Scientist: The target is a hemerythrin-like domain-containing protein from Clostridium: MKIDNLLRQHREIYKDLDKIKKLISNSDFENYYTEFSRDLSLLSGKLQIHLNTEDKFLYPALLKKEDLKEKTQKYIIEIKNLFNDFTEYKNKFNTKSKLMNYDETFIKKETIYMIKQIESRMIKEEGDIYELC

The starting design is a 66-residue minibinder: MSRRREILEALLRLAERYWDTLDEDDEEEFEAFERLSEAVTELFAQPNPTPEELDRFEEIVERLAQ

Predicted complex (target, then binder):
């Protein structure tokens, strides 16, 4: 598995996260709910593909290295928990109809939190996990 | 390589191709990418799919590989 493909996927995910940041920064954010829910669905699809790529090629290779086994297991648990949190988040907001059920400030706050968690994990992957290959 | 692994690899490669060329404003491409990402996730979560299930995943590959 080439780490370059995983890094390219990260770059595309950062772009999607930046688009979402821009949408929630609008003072008239409610006018963008359809676009926001669509961008969230695209982000979800890209995250699913990215994680499945790592689960298939990255983590099995790292688990075979005895000195990395415990560290790798910890990273797998962390990303599994993050993905569960993201899934709960996404399911609240992935249609305009659902978004209309929530206070706009709540949507923005939850979105900012999830973006920070995703970015923090991707930075850890770039600076630590991918270096172990 | 098992049939499951072959289909999973085909789904993943196809999903990556759609990702690389995705026009986010094109509804057909958007729906296709969502379908592929769901199929990858579903098959990855099923270690022992039935032949009938594999037929359905393979049909997704064939339809979207056009």
């Amino acid at each position: 598995m080439k780490i370059d493909n995983l890094l390219r996927q990260h770059r595309e995910i950062y772009k999607d996260l930046d688009k979402i940041k821009k949408l929630i920064s609008n003072s008239d954010f409610e006018n963008y709910y359809t676009e926001f829910s669509r961008d969230l669905s695209l982000l979800s699809g890209k995250l699913q593909i990215h994680l499945n790529t790592e689960d298939k090629f990255l983590y099995p290779a790292l688990l075979k290295k005895e000195d990395l086994k415990e560290k790798t297991q910890k990273y797998i648990i962390e990303i599994k928990n993050l993905f569960n949190d993201f899934t709960e988040y996404k399911n609240k907001f992935n249609t305009k109809s659902k978004l209309m059920n929530y206070d706009e400030t709540f949507i923005k706050k939850e979105t900012i939190y999830m973006i920070k968690q995703i970015e923090s994990r991707m930075i850890k992957e770039e600076g630590d996990i991918y270096e172990l290959c | 390589m098992s049939r499951r692994r072959e289909i999973l690899e085909a789904l993943l490669r196809l999903a990556e191709r759609y990702w690389d060329t995705l026009d986010e404003d094109d509804e057909e491409e958007f729906e296709a990418f969502e379908r592929l990402s769901e199929a990858v996730t579903e098959l990855f979560a099923q270690p022992n799919p039935t032949p009938e299930e594999l037929d359905r995943f393979e049909e997704i590959v064939e339809r979207l590989a056009q």

Where do they meet?

Colleague: On a helical face of the target. Binder W19, F30 and F33 cover a patch around target L42, G45, K46 and I49, while acidic binder residues pair with target R8, K19, R38 and K56. These structures and every effect we discuss are computed predictions, plausible but not verified by measurement.

Scientist: Each round mutates the best binder so far, the template. L8 has no steady target contact, and F33 lies against target L42, G45, K46 and I49. Does L8I+F33D make the binder stickier?

Colleague: No, it is predicted to be less sticky, with no reliable placement. Burying a charge at 33 is the likely cost, though the mutations aren't separated.

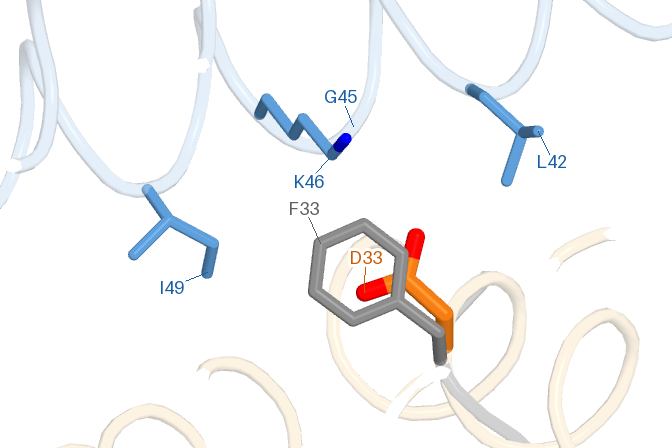
F33D overlaid on the earlier pose, with the old side chain gray, the new one orange, and target L42, G45, K46 and I49 blue. Each close-up shows one of several predicted models, with close polar atoms joined by dashes; the description keeps to bonds found in a majority of the models.

Scientist: F30 rests on target R38 and L42, and S37 on target G45. Would F30D+S37W bind any differently?

Colleague: Yes, more weakly in the prediction, and its position is uncertain. Losing a ring and crowding the target's glycine could both contribute.

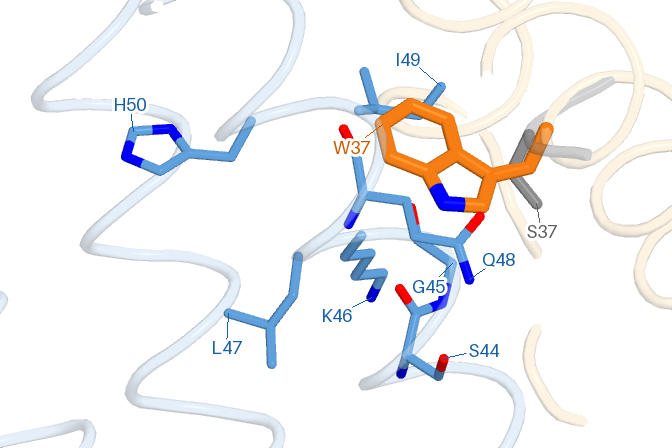
S37W overlaid on the earlier pose, near target G45, Q48 and I49.

Scientist: Loop residue D26 makes no lasting contact. Does D26P raise, lower or preserve binding?

Colleague: It lowers predicted binding and leaves no dependable pose. Contacts don't explain this, but proline may restrict the loop's shape.

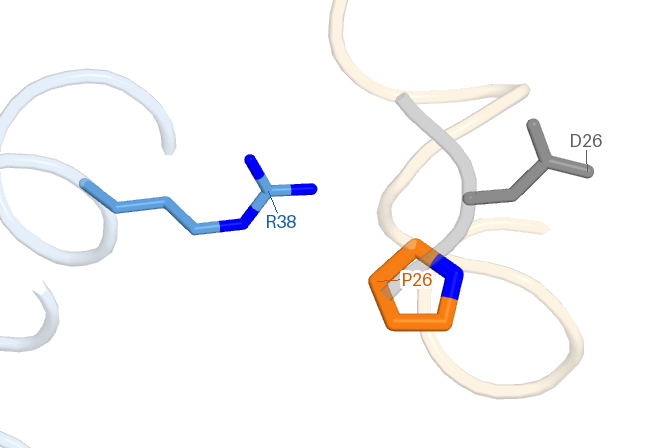
D26P overlaid on the earlier pose, near target R38.

Scientist: E27 forms a salt bridge with target R38, and V40 grazes target N52. Is E27I+V40I neutral?

Colleague: No, it's predicted to be detrimental, with the docking unresolved. Isoleucine cannot keep that bridge, although either mutation could be responsible.

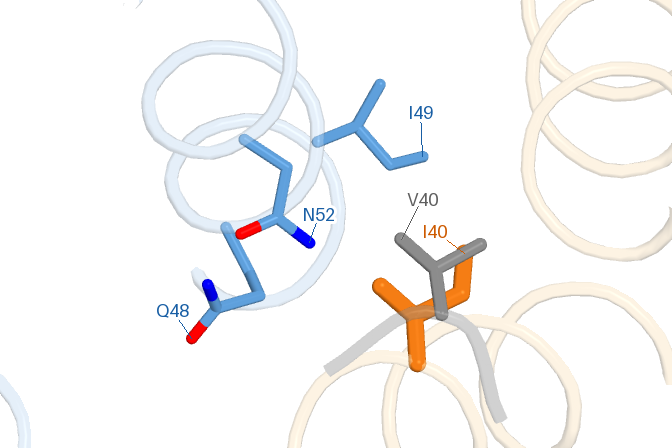
V40I with target Q48, I49 and N52.

Scientist: E34 just brushes target S41, and E38 has no steady partner. Is E34V+E38A expected to increase affinity?

Colleague: Yes, an increase is expected, and this becomes the template. V34 settles against target S41, while A38 stays out of contact. A compact, uncharged side chain may suit this edge of the patch, but this round alone cannot assign credit.

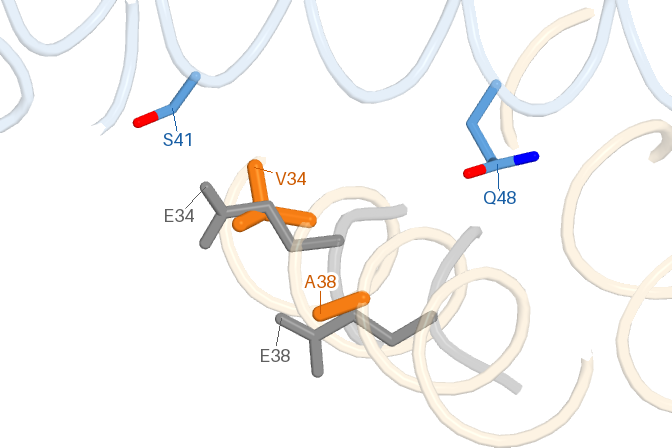
E34V+E38A with target S41 and Q48.

Scientist: In this template, F44 only skims target N52 and D55. Does F44M make the binder stickier?

Colleague: Yes, much stickier by prediction, so it is carried forward. M44 lightly touches target Q48 and N52. A flexible chain may fit this polar surface better than a rigid ring, though such light contacts hardly explain so large a gain.

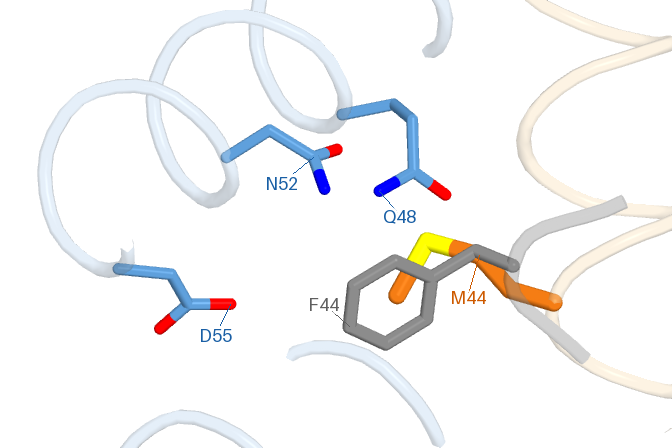
F44M with target Q48, N52 and D55.

Scientist: F33 still covers target L42, G45, K46 and I49. Would F33V bind differently from the template?

Colleague: Yes, far more weakly as modelled, without a clear binding position. Valine is hydrophobic too, but probably too short to span the patch.

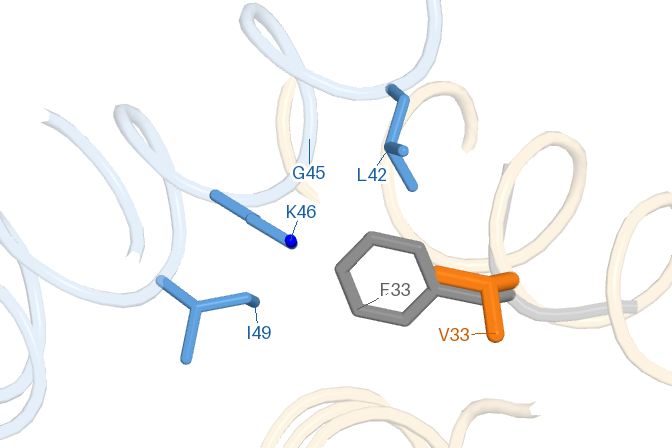
F33V overlaid on the earlier pose, with target L42, G45, K46 and I49.

Scientist: D25, in the loop, has no consistent target contact. Does D25I raise, lower or preserve binding?

Colleague: It sharply lowers predicted binding, and no trustworthy pose emerges. No lost contact accounts for that. Perhaps aspartate supports the turn between the binder's helices.

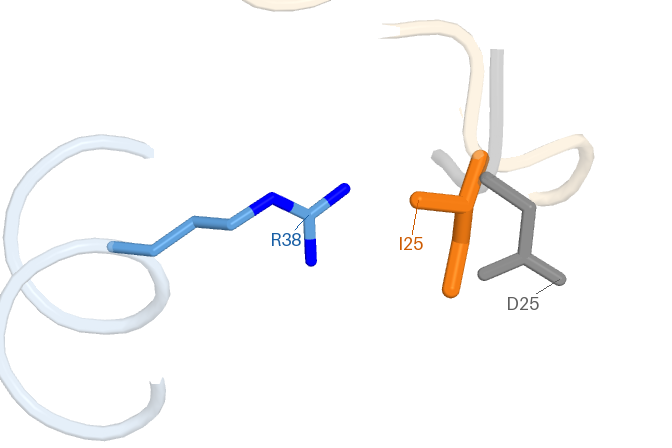
D25I with target R38.

Scientist: E24 bridges to target K19 and K46, lies against L42 and makes a backbone hydrogen bond with R38, but sits near the target's negative D16. Is E24D neutral?

Colleague: No, it's predicted to be highly detrimental. D24 holds no steady contact with the target. The charge is unchanged, so glutamate's extra reach probably matters.

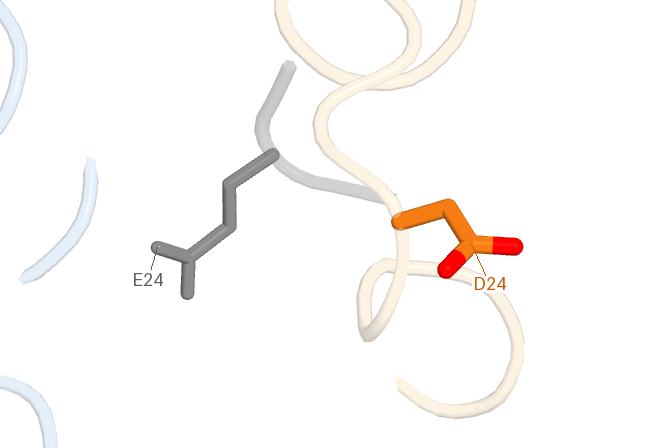
E24D, with the old binder overlaid on the new pose and no target residue near enough to draw.

Scientist: S37 sits against target G45. Is S37L expected to increase affinity?

Colleague: No, a large decrease is expected, and the binder can't be placed reliably. Glycine lets a neighbouring helix come very close, which may leave too little room for leucine.

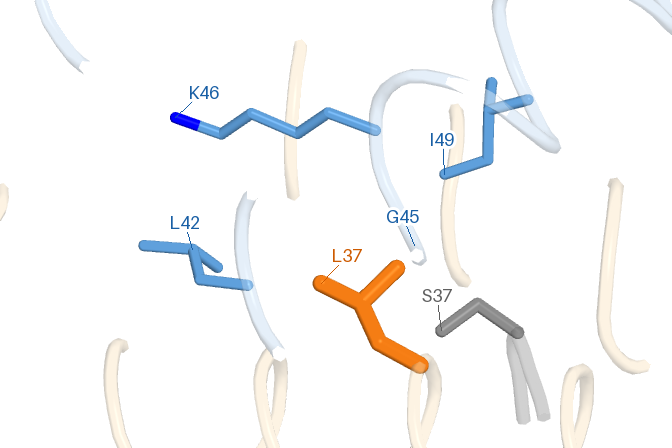
S37L with target L42, G45, K46 and I49.

Scientist: A15 touches target I49. Does A15L make the binder stickier?

Colleague: No, it's predicted to be about equally sticky, so the template keeps alanine. L15 reaches target G45 as well as I49, and binder S37 gains hydrogen bonds to target Q48. However, S37 loses its packing against target G45, and binder F33 loses target K46. The gains and losses may cancel.

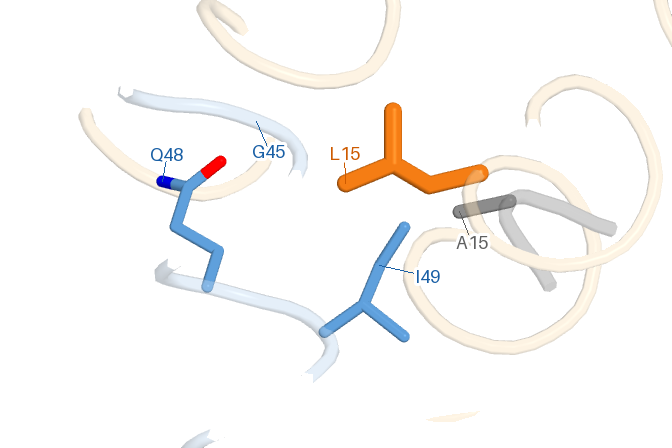
A15L with target G45, Q48 and I49.

Scientist: F30 leans on target R38 and L42. Would F30D alone change binding?

Colleague: Yes, predicted binding is far weaker. D30 keeps only target L42, which binder V34 now also touches. Binder E24 moves away from target D16 but loses its bridge to K19 and its backbone hydrogen bond to R38. The ring seems to help hold the neighbouring loop in place.

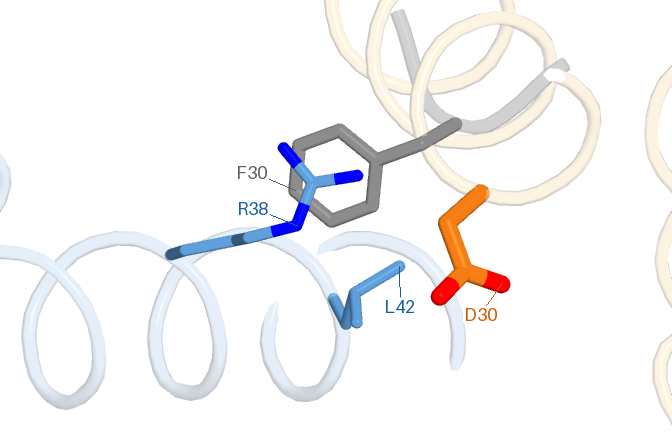
F30D with target R38 and L42.

Scientist: D20 pairs with target R8, and E27 with target R38. Does D20G+E27M raise, lower or preserve binding?

Colleague: It greatly lowers computed binding and leaves the arrangement uncertain. Neither replacement can form a salt bridge, and glycine may loosen the helix, but their shares can't be separated.

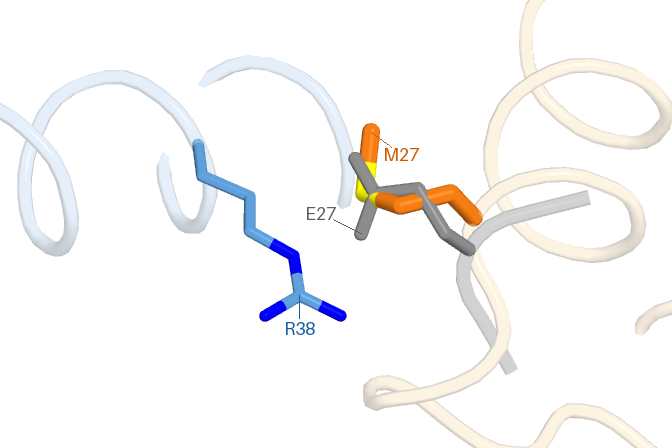
E27M with target R38.

Scientist: V34 nestles against target S41. Is the reversal, V34E, neutral?

Colleague: No, it's strongly detrimental in the prediction, although glutamate still contacts target S41. Since binder A38 stays, this round isolates the value of valine. Partly burying a charge may be the penalty.

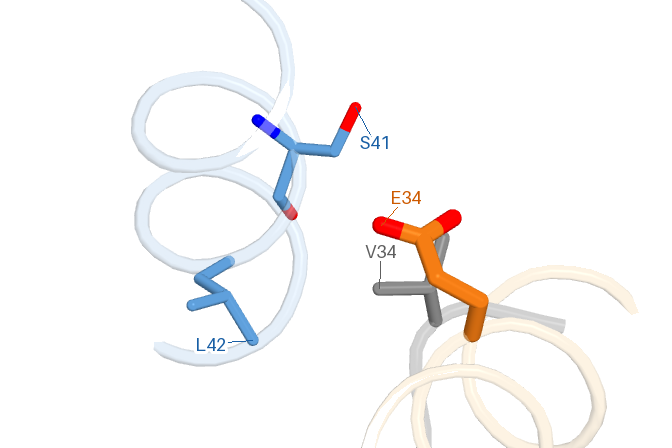
V34E with target S41 and L42.

Scientist: F33 spans target L42, G45, K46 and I49. Is F33Y expected to increase affinity?

Colleague: No, a steep decrease is expected, with no well-defined pose. Tyrosine adds only a hydroxyl, so the site may lack either room or a hydrogen-bond partner for it.

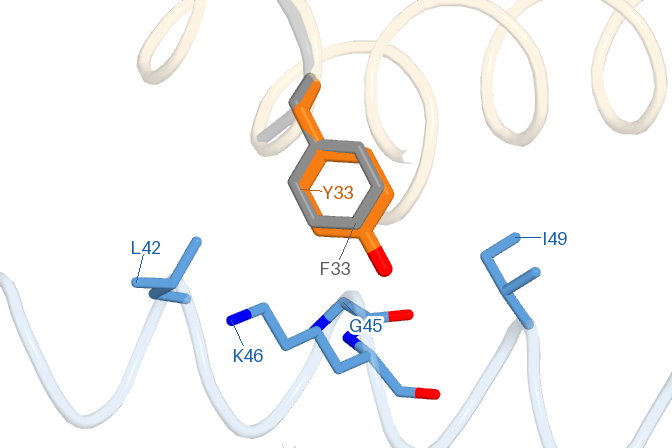
F33Y overlaid on the earlier pose, with target L42, G45, K46 and I49.

Scientist: Back to S37, which contacts target G45. Does S37G make the binder stickier?

Colleague: No, much less sticky as modelled. G37 only grazes target G45 and Q48. Glycine probably gives up packing and helix stability, so with leucine also losing, the position seems to need a small side chain.

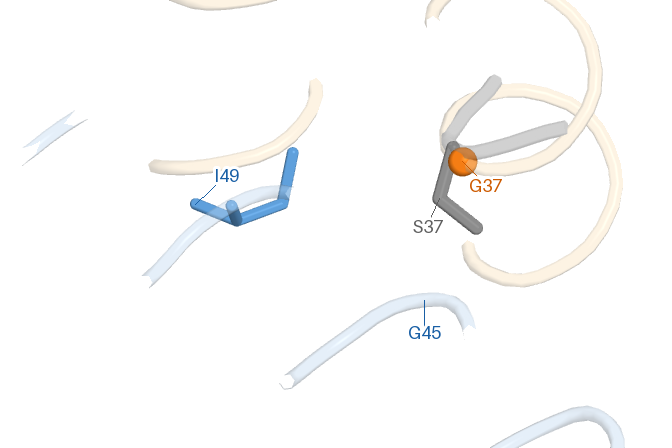
S37G with target G45 and I49.

Scientist: V34 still rests on target S41. Would V34L bind any differently?

Colleague: Yes, it is predicted to bind far more weakly. L34 keeps that contact, and binder E16 gains a hydrogen bond to target T53, so contacts don't explain the drop. Leucine and glutamate are both longer than valine, which suggests that compact shape matters.

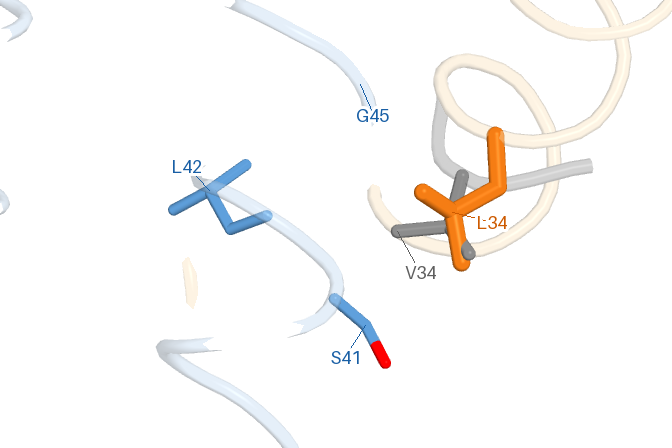
V34L with target S41, L42 and G45.

Scientist: W19 lies across target Q9, E12, K46 and I49, and hydrogen-bonds to that E12. Does W19H raise, lower or preserve binding?

Colleague: It lowers predicted binding severely, leaving the placement in doubt. Histidine can form hydrogen bonds, but its smaller, more polar ring probably cannot cover the same surface.

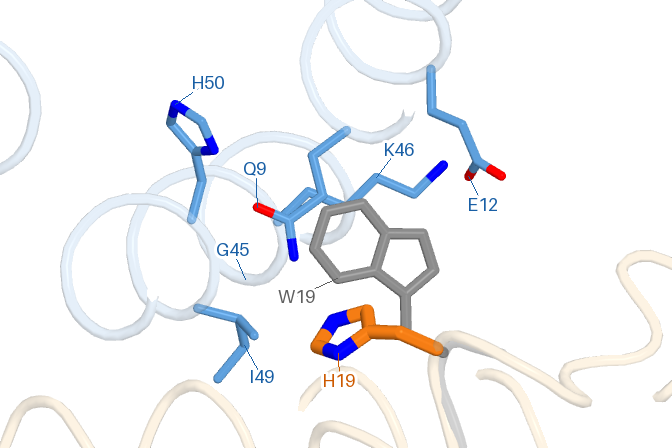
W19H overlaid on the earlier pose, near target Q9, E12, K46 and I49.

Scientist: R5 has no regular contact with the target. Is R5E neutral?

Colleague: No, it's predicted to be beneficial, and it joins the template. E5 makes no steady contact either, but binder E9 regains the bridge to target K56 that it had in the starting design. Removing a positive charge one helical turn away may free E9 to face that lysine.

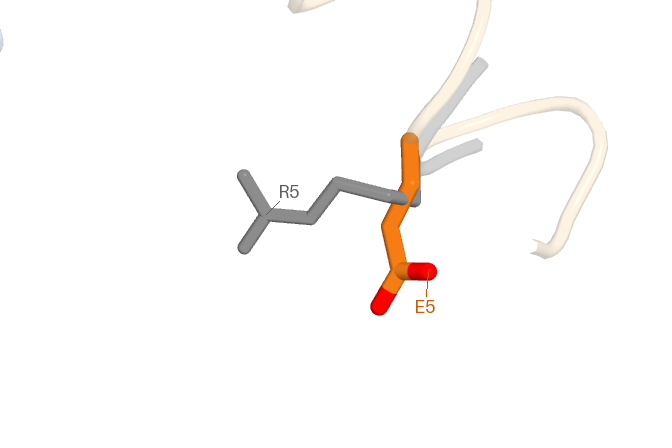
R5E, with no target residue near enough to draw.

Scientist: Which design comes out best overall?

Colleague: The one carrying R5E+E34V+E38A+F44M, which has a confidently modelled interface and is predicted to bind far better than the start: MSRREEILEALLRLAERYWDTLDEDDEEEFEAFVRLSAAVTELMAQPNPTPEELDRFEEIVERLAQ

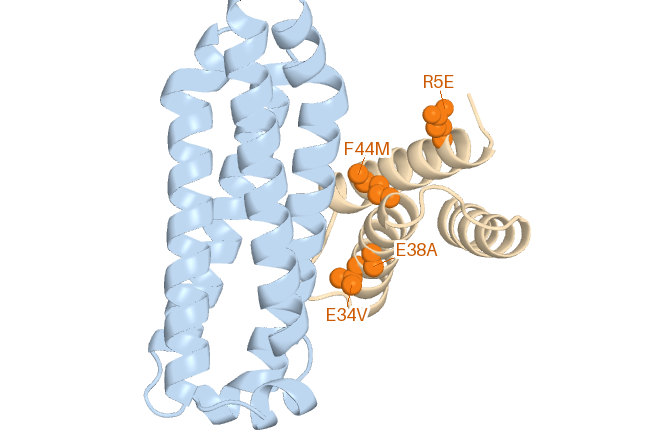
The final complex, with the target pale blue, the binder pale orange and the side chains of R5E+E34V+E38A+F44M as orange spheres.

Scientist: So what does this target want from a binder?

Colleague: The predictions favor an aromatic core of binder W19, F30 and F33 over the target surface running from R38 through L42 to I49. Beside it they favor a snug fit, with valine at 34 against target S41, serine at 37 against target G45, and flexible methionine at 44 by target N52. Binder position 15 accepts alanine or leucine.

At the rim they favor acidic binder residues, especially E24, long enough to reach target K19 and K46. Binder E9 pairs with target K56, apparently helped by glutamate at 5. Binder E27 pairs with target R38, though it is never mutated alone.

They disfavor shrinking the aromatics or making them more polar, lengthening position 34, and putting either bulk or glycine at 37. They also favor keeping the binder's loop aspartates, D25 and D26, even though neither steadily touches the target.